Side-chain swaps in a minibinder against a metal-sensing repressor

The target is a metal-sensing transcriptional repressor from Clostridia.

Target sequence: MENNCCHRKKVRSQDELKKLTNRLSRIEGQIRGIRAMVEGDAYCIDVLMQVSAATSALSAFRRELLSEHIRTCVANDIKQGNTEKTEELVAALDRIIK

Starting binder: HRDRDRARRFRRAGLAARAILLAFEFVLNADNPLDPEMRRIYRRGRRRRRELARRFREARRAGDPEELRRVFEEAFEAFERFLRRVREAEQ

Computed backbone of the complex, before any changes:
Amino acid sequence: MENNCCHRKKVRSQDELKKLTNRLSRIEGQIRGIRAMVEGDAYCIDVLMQVSAATSALSAFRRELLSEHIRTCVANDIKQGNTEKTEELVAALDRIIK
Amino acid sequence: HRDRDRARRFRRAGLAARAILLAFEFVLNADNPLDPEMRRIYRRGRRRRRELARRFREARRAGDPEELRRVFEEAFEAFERFLRRVREAEQ
């Protein structure tokens, strides 16, 4: 296993991991529900509403991941007098935000 | 040397503040909520981020590492508060 400080891999507590995987399990169920609706010829608007709900759940998951990453990377860089993780974060965000 | 230390603090504070402000912007732009309460939370977040971004630019122009540090701390608090309010509204 790689070092959590100098590598991309993040070490999480069992509680943090369980929270993240529970969110993903819920999203998986939402996707299966959408598939069943499509297979059953549900009204387009009803399907689109469920797609919107799944999209929102993924956005919430993304917000939690980013918040945790910022706390870890930026705080550790400030504490250690480094800038490398923060520079990497800025570059990644600049690319994504286009 | 004292000038070297000040320059390091200035660069570090500036990068930290920029990272938080970009992350805040990313989250604010990634969603387009329809719920009125959620829309109010995002609107307040956008307003606060713009204010902090303005202070960031001013502090950077002035070469003021203490103000950049304050902007970082306030931006971090504002982002955390925004995320908390979003989570509460989603429940």

All structures and outcomes here are computed, so each verdict on binding is a prediction rather than a measurement.

1. The first round applies p.Arg18His to the binder's first helix, where Arg18 rests on target Val90 and forms a salt bridge with target Asp94. The swap is predicted to be neutral, and the starting binder remains the working design. Histidine only grazes Val90, and binder Phe26 loses contact with target Leu93. The salt bridge also goes, so it appears dispensable.

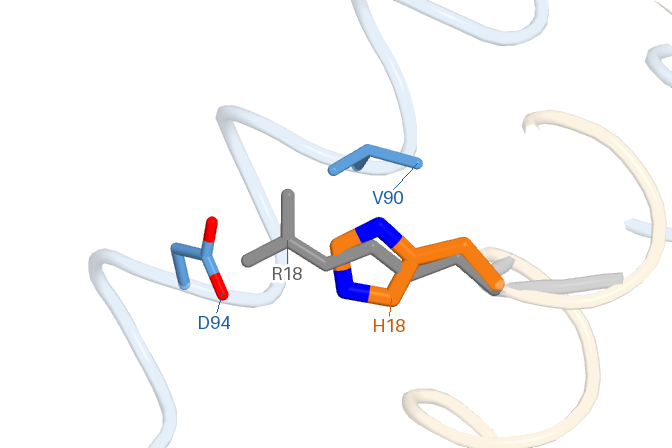
The p.Arg18His swap beside target Val90 and Asp94, with the old side chain gray, the new one orange and target residues blue. Throughout, dashed lines are the polar contacts of just the one model drawn; some don't hold up in repeat predictions, and the text doesn't count them.

2. In p.Arg18Glu/p.Glu90His, the same arginine changes along with Glu90, a third-helix residue that pairs with target Arg63. The variant scores below the working design and is dropped. No reliable binding arrangement emerges. An acid facing Asp94 or a lost charge partner for Arg63 could be responsible.

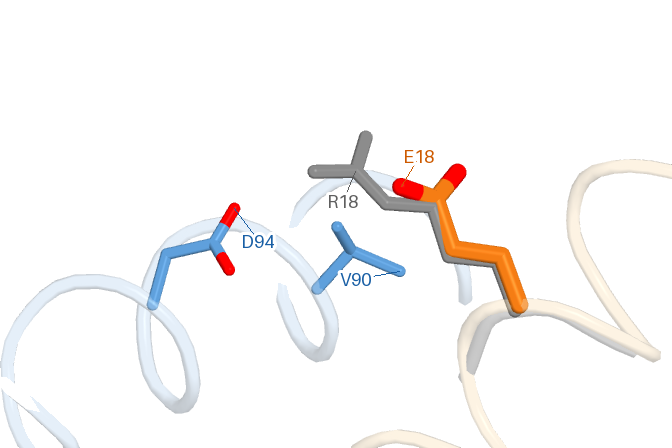
The p.Arg18Glu swap near target Val90 and Asp94, overlaid on the earlier design's pose.

3. Both swaps in p.Phe76Met/p.Glu90Asp lie in the third helix, where Phe76 leans on target Arg71 and Glu90 pairs with target Arg63. The prediction is neutral, leaving the working design unchanged. Met76 finds no consistent partner, Asp90 retains the salt bridge, and binder Arg11 gains a hydrogen bond to target Thr83. The shorter acid seems sufficient.

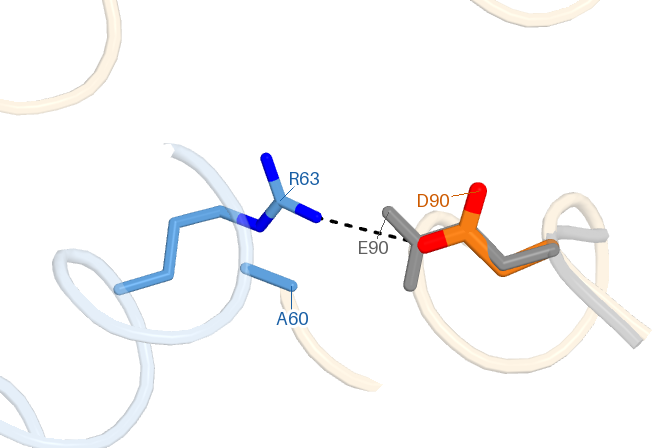
The p.Glu90Asp swap beside target Ala60 and Arg63.

4. Next, p.Leu15Met/p.Asp31Ser alters Leu15, which lies against target Thr83 and Glu87, and the loop residue Asp31, which hydrogen-bonds to target Ser59 and pairs with target Arg62 and Arg63. The combination is predicted to be deleterious and is discarded. Its placement is uncertain. Removing a negative charge between two arginines is a plausible cause, though methionine may contribute.

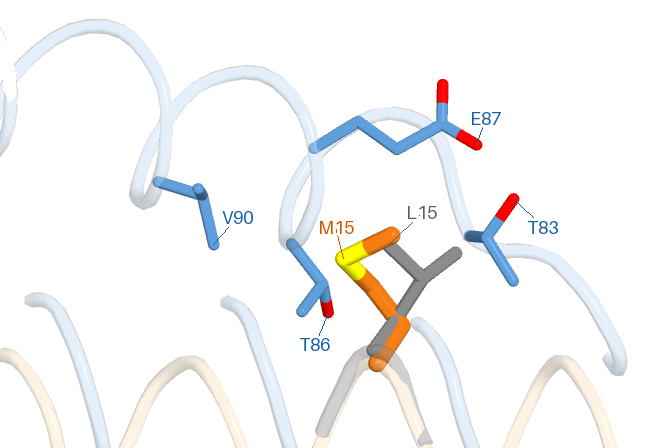
The p.Leu15Met swap among target Thr83, Thr86, Glu87 and Val90.

5. With p.Asp31Ala/p.Leu83Tyr, that aspartate changes alongside Leu83, which contacts target Arg63 and Ser67 from the third helix. This pair scores below the working design and is not kept. The complex is poorly defined. Alanine cannot supply the loop's charge, and tyrosine may crowd the leucine's site.

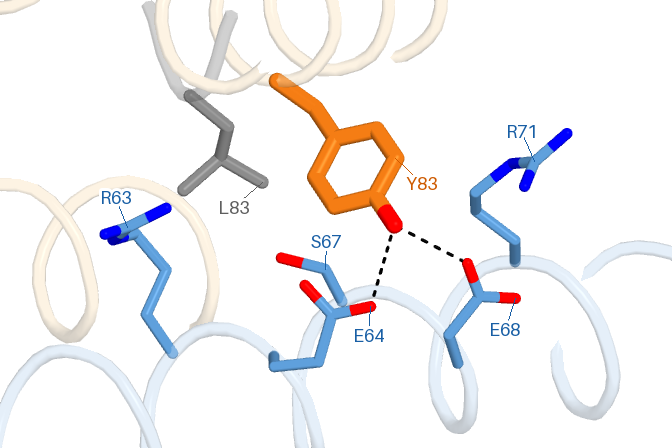
The p.Leu83Tyr swap near target Arg63, Glu64 and Ser67.

6. The swaps p.Leu22Glu/p.Leu83Pro replace Leu22, which sits on target Val90, Leu93 and Ile97, and Leu83, beside target Arg63 and Ser67. A deleterious prediction rules them out. No dependable docking is found. Burying a charge on a hydrophobic patch is costly and proline disrupts helices, so either could explain the loss.

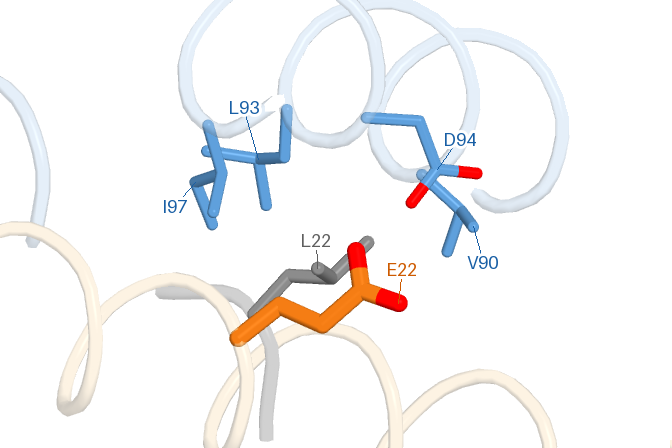
The p.Leu22Glu swap facing target Val90, Leu93, Asp94 and Ile97.

7. In p.Arg18Glu/p.Ala23Leu, the arginine beside target Val90 and Asp94 changes with Ala23, which nestles against target Leu66 and Ile70. The working design scores above this variant and stays. The new complex cannot be placed with confidence. Leucine may overfill a tight space, but possible repulsion between Glu18 and Asp94 prevents assigning blame.

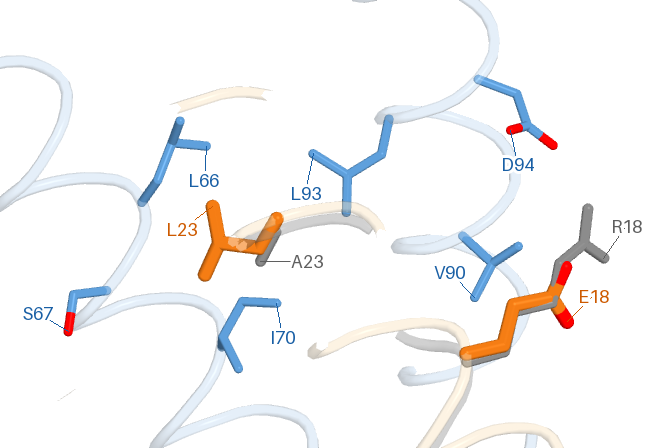
The p.Arg18Glu/p.Ala23Leu swaps near target Leu66, Ile70, Val90 and Asp94.

8. The single swap p.Glu80Phe replaces a third-helix glutamate that forms a salt bridge with target Arg71. It is predicted to be beneficial and enters the working design. Phe80 lies across target Ser67, Ile70 and Arg71. Covering this partly nonpolar surface, including the arginine's hydrocarbon stem, probably repays more than the exposed charge pair did.

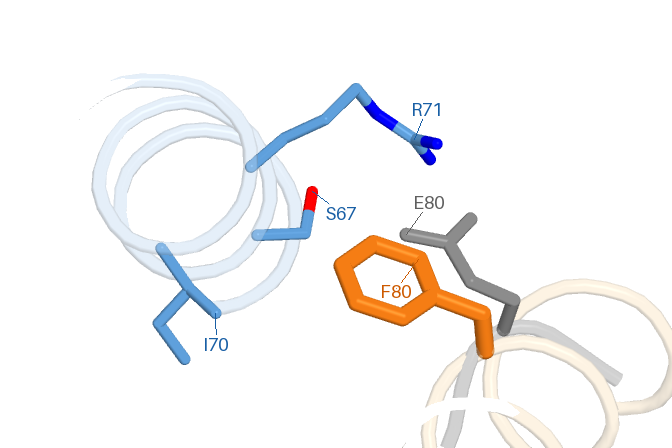
The p.Glu80Phe swap against target Ser67, Ile70 and Arg71.

9. Near the end of the third helix, p.Val86Tyr/p.Arg87Gly changes Val86, which touches target Arg63, and Arg87, which pairs with target Glu64. The variant scores far below the working design and is abandoned. Its binding mode is unresolved. Tyrosine may be too bulky, while glycine removes the charge and could loosen the helix.

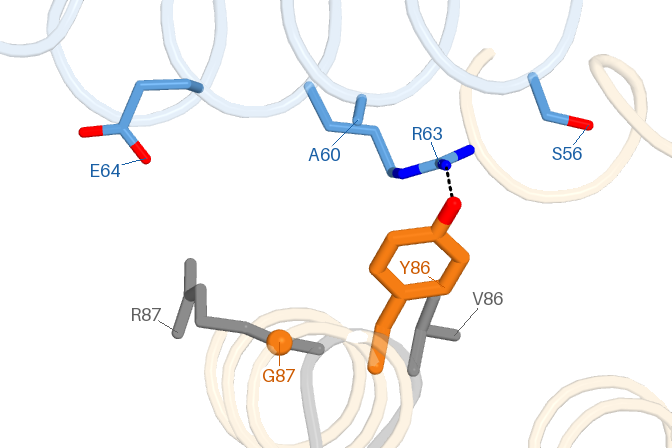
The p.Val86Tyr/p.Arg87Gly swaps near target Ala60, Arg63 and Glu64.

10. The same neighbors of target Arg63 and Glu64 change in p.Val86Ala/p.Arg87Ala. The predicted effect is deleterious, so neither swap is retained. Ala86 still reaches Arg63, but Ala87 has no lasting contact. Binder Asp31 loses its salt bridges and gains a hydrogen bond to target Ser56, while binder Ala30 engages target Ser59 and Arg62. These new contacts apparently fail to offset the lost charge pairs.

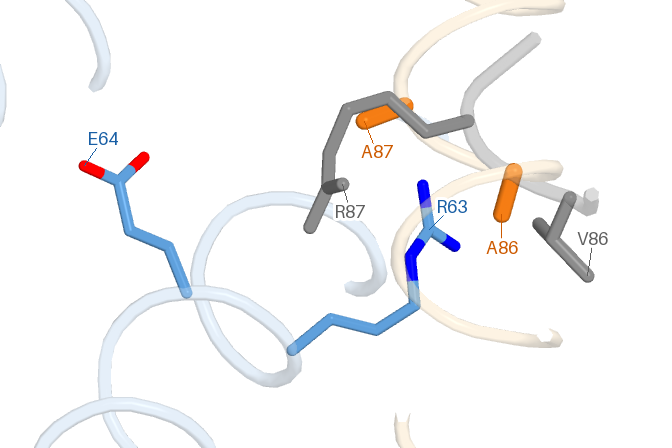
The p.Val86Ala/p.Arg87Ala swaps beside target Arg63 and Glu64.

11. Toward opposite ends of the first helix, p.Arg12Ile/p.Ala30Ser replaces Arg12, which contacts target Gly81, and Ala30, which brushes target Arg62. Scoring above the working design, this variant takes its place. Ile12 keeps the Gly81 contact, and Ser30 makes a backbone hydrogen bond with Arg62. Either that bond or nonpolar packing at position 12 may supply the gain.

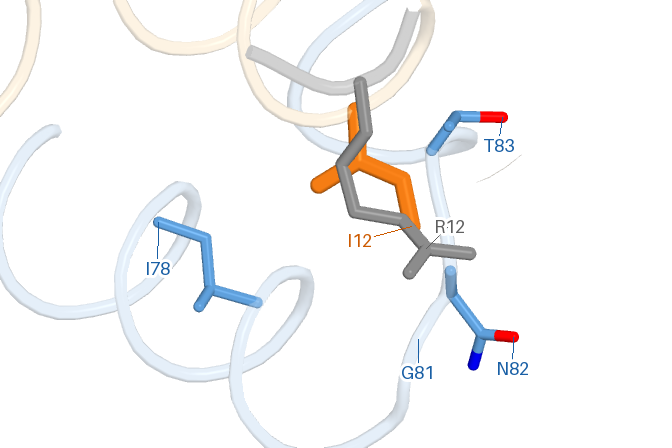
The p.Arg12Ile swap near target Ile78, Gly81 and Thr83.

12. The pair p.Phe80Tyr/p.Glu90Asp revisits the ring on target Ser67 and Arg71 and the acid paired with target Arg63. It is predicted to be neutral and is not adopted. Tyr80 preserves the packing and hydrogen-bonds to the Ser67 backbone, while Asp90 keeps the salt bridge. The ring seems to matter more than an added hydroxyl.

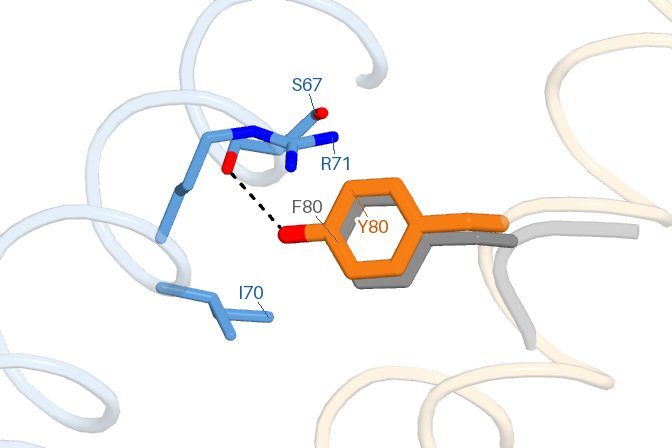
The p.Phe80Tyr swap against target Ser67, Ile70 and Arg71.

13. In the first helix, p.Leu15Trp/p.Val27Leu changes Leu15, on target Thr83 and Glu87, and Val27, on target Arg63. The prediction is beneficial, and both swaps join the working design. Trp15 extends its reach to target Thr86 and Val90, and Leu27 adds target Leu66. Elsewhere, binder Ile12, Asp31 and Phe79 pick up target Thr83, Ser59 and Ser67, respectively. The larger side chains probably fill spare room, though their separate shares are unknown.

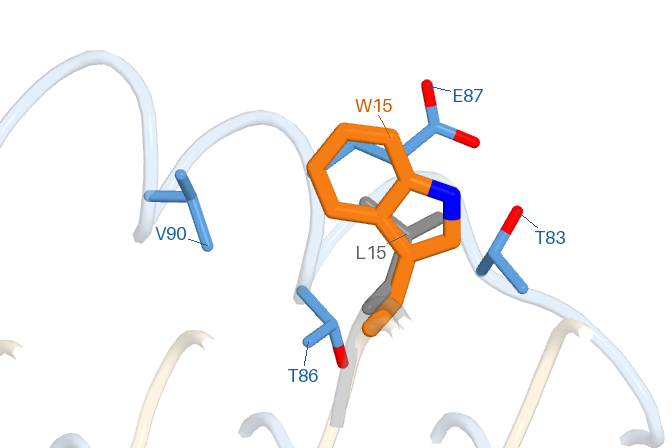
The p.Leu15Trp swap among target Thr83, Thr86, Glu87 and Val90.

14. With p.Leu22Gly/p.Phe72His, the swaps fall on Leu22, against target Val90 and Leu93, and on Phe72, against target Val74 and Ile78. The result scores below the working design and is set aside. Gly22 only skims target Leu93 and Ile97, and His72 hardly reaches Val74 and Ile78. Thinner hydrophobic packing is the likely cost, perhaps compounded by glycine's flexibility.

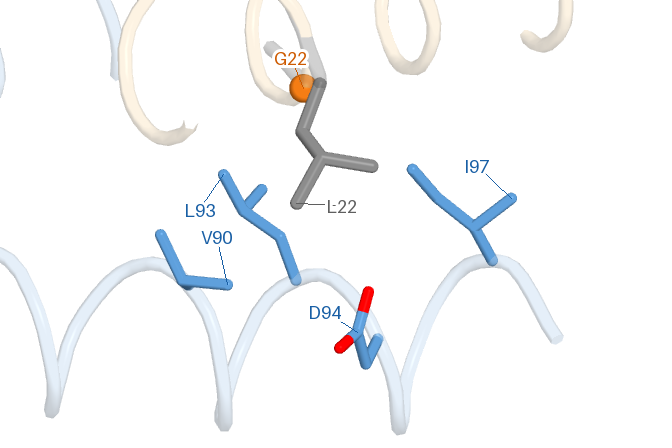
The p.Leu22Gly swap facing target Val90, Leu93 and Ile97.

15. The round with p.Ile12Phe/p.Ile20Val alters Ile12, on target Gly81 and Thr83, and Ile20, which grazes target Ile70. Predicted to be beneficial, the pair is carried forward. Phe12 settles on target Asp77 and Ile78, while Val20 remains marginal. Binder Ala19 gains target Thr86 and Leu89, and binder Leu27 gains target Arg62, although binder Trp15 loses Thr86 and binder Phe72 loses Ile78. The new ring may explain the gain, but the smaller valine could also let the helix seat differently.

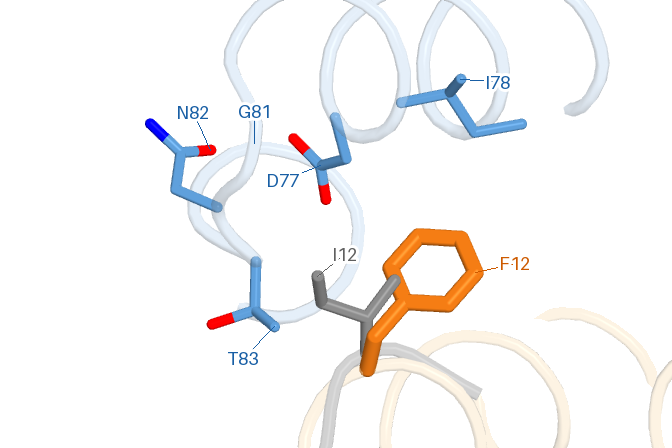
The p.Ile12Phe swap near target Asp77, Ile78, Gly81 and Thr83.

16. In p.Leu27Tyr/p.Phe76Val, Leu27 contacts target Arg62, Arg63 and Leu66, while Phe76 lightly touches target Ile70, Arg71 and Val74. The variant scores far below the working design and is rejected. No trustworthy complex is obtained. Tyrosine may exceed the space that leucine fills, though valine could also weaken the third helix.

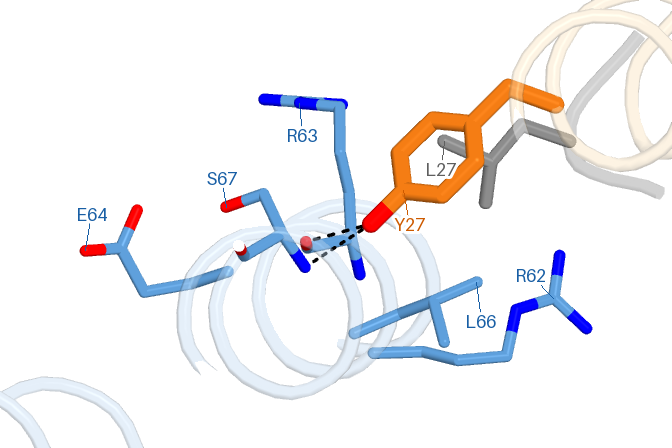
The p.Leu27Tyr swap near target Arg62, Arg63 and Leu66.

The best design is that of round 15, which carries p.Arg12Phe/p.Leu15Trp/p.Ile20Val/p.Val27Leu/p.Ala30Ser/p.Glu80Phe. It scores far above the starting binder, with a confidently predicted interface.

Final binder: HRDRDRARRFRFAGWAARAVLLAFEFLLNSDNPLDPEMRRIYRRGRRRRRELARRFREARRAGDPEELRRVFEEAFEAFFRFLRRVREAEQ

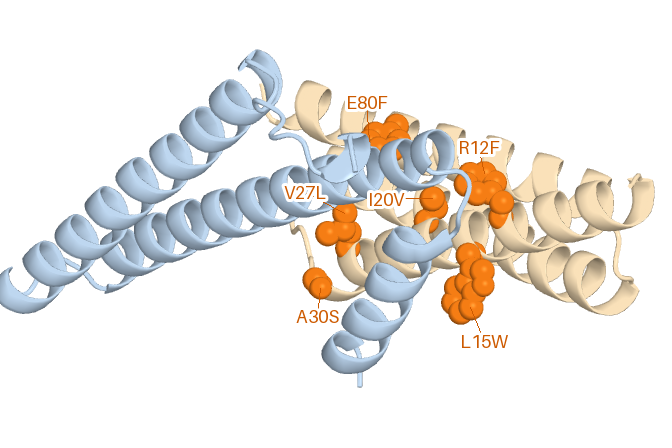
The final complex, with the target pale blue, the binder pale orange and side chains that differ from the start as orange spheres.

The predictions favor broad nonpolar coverage of this target's helices. Binder Leu22, Ala23, Phe26 and Leu27 cover a patch including target Leu66, Ile70, Val90, Leu93 and Ile97. Aromatic rings suit binder position 12, by target Asp77 and Ile78, position 15, by target Thr83, Glu87 and Val90, and position 80, by target Ser67, Ile70 and Arg71. Only the gain at position 80 comes from an isolated swap.

The predictions also favor complementary charges around target Arg62, Arg63 and Glu64: aspartate at binder position 31, either acid at 90 and arginine at 87. The salt bridges to target Asp94 and Arg71 appear expendable. Changes to avoid, all inferred from paired swaps, include an acid at binder position 18 or 22, extra bulk at 23, tyrosine at 27, 83 or 86, histidine at 72, and glycine or proline within the contacting helices.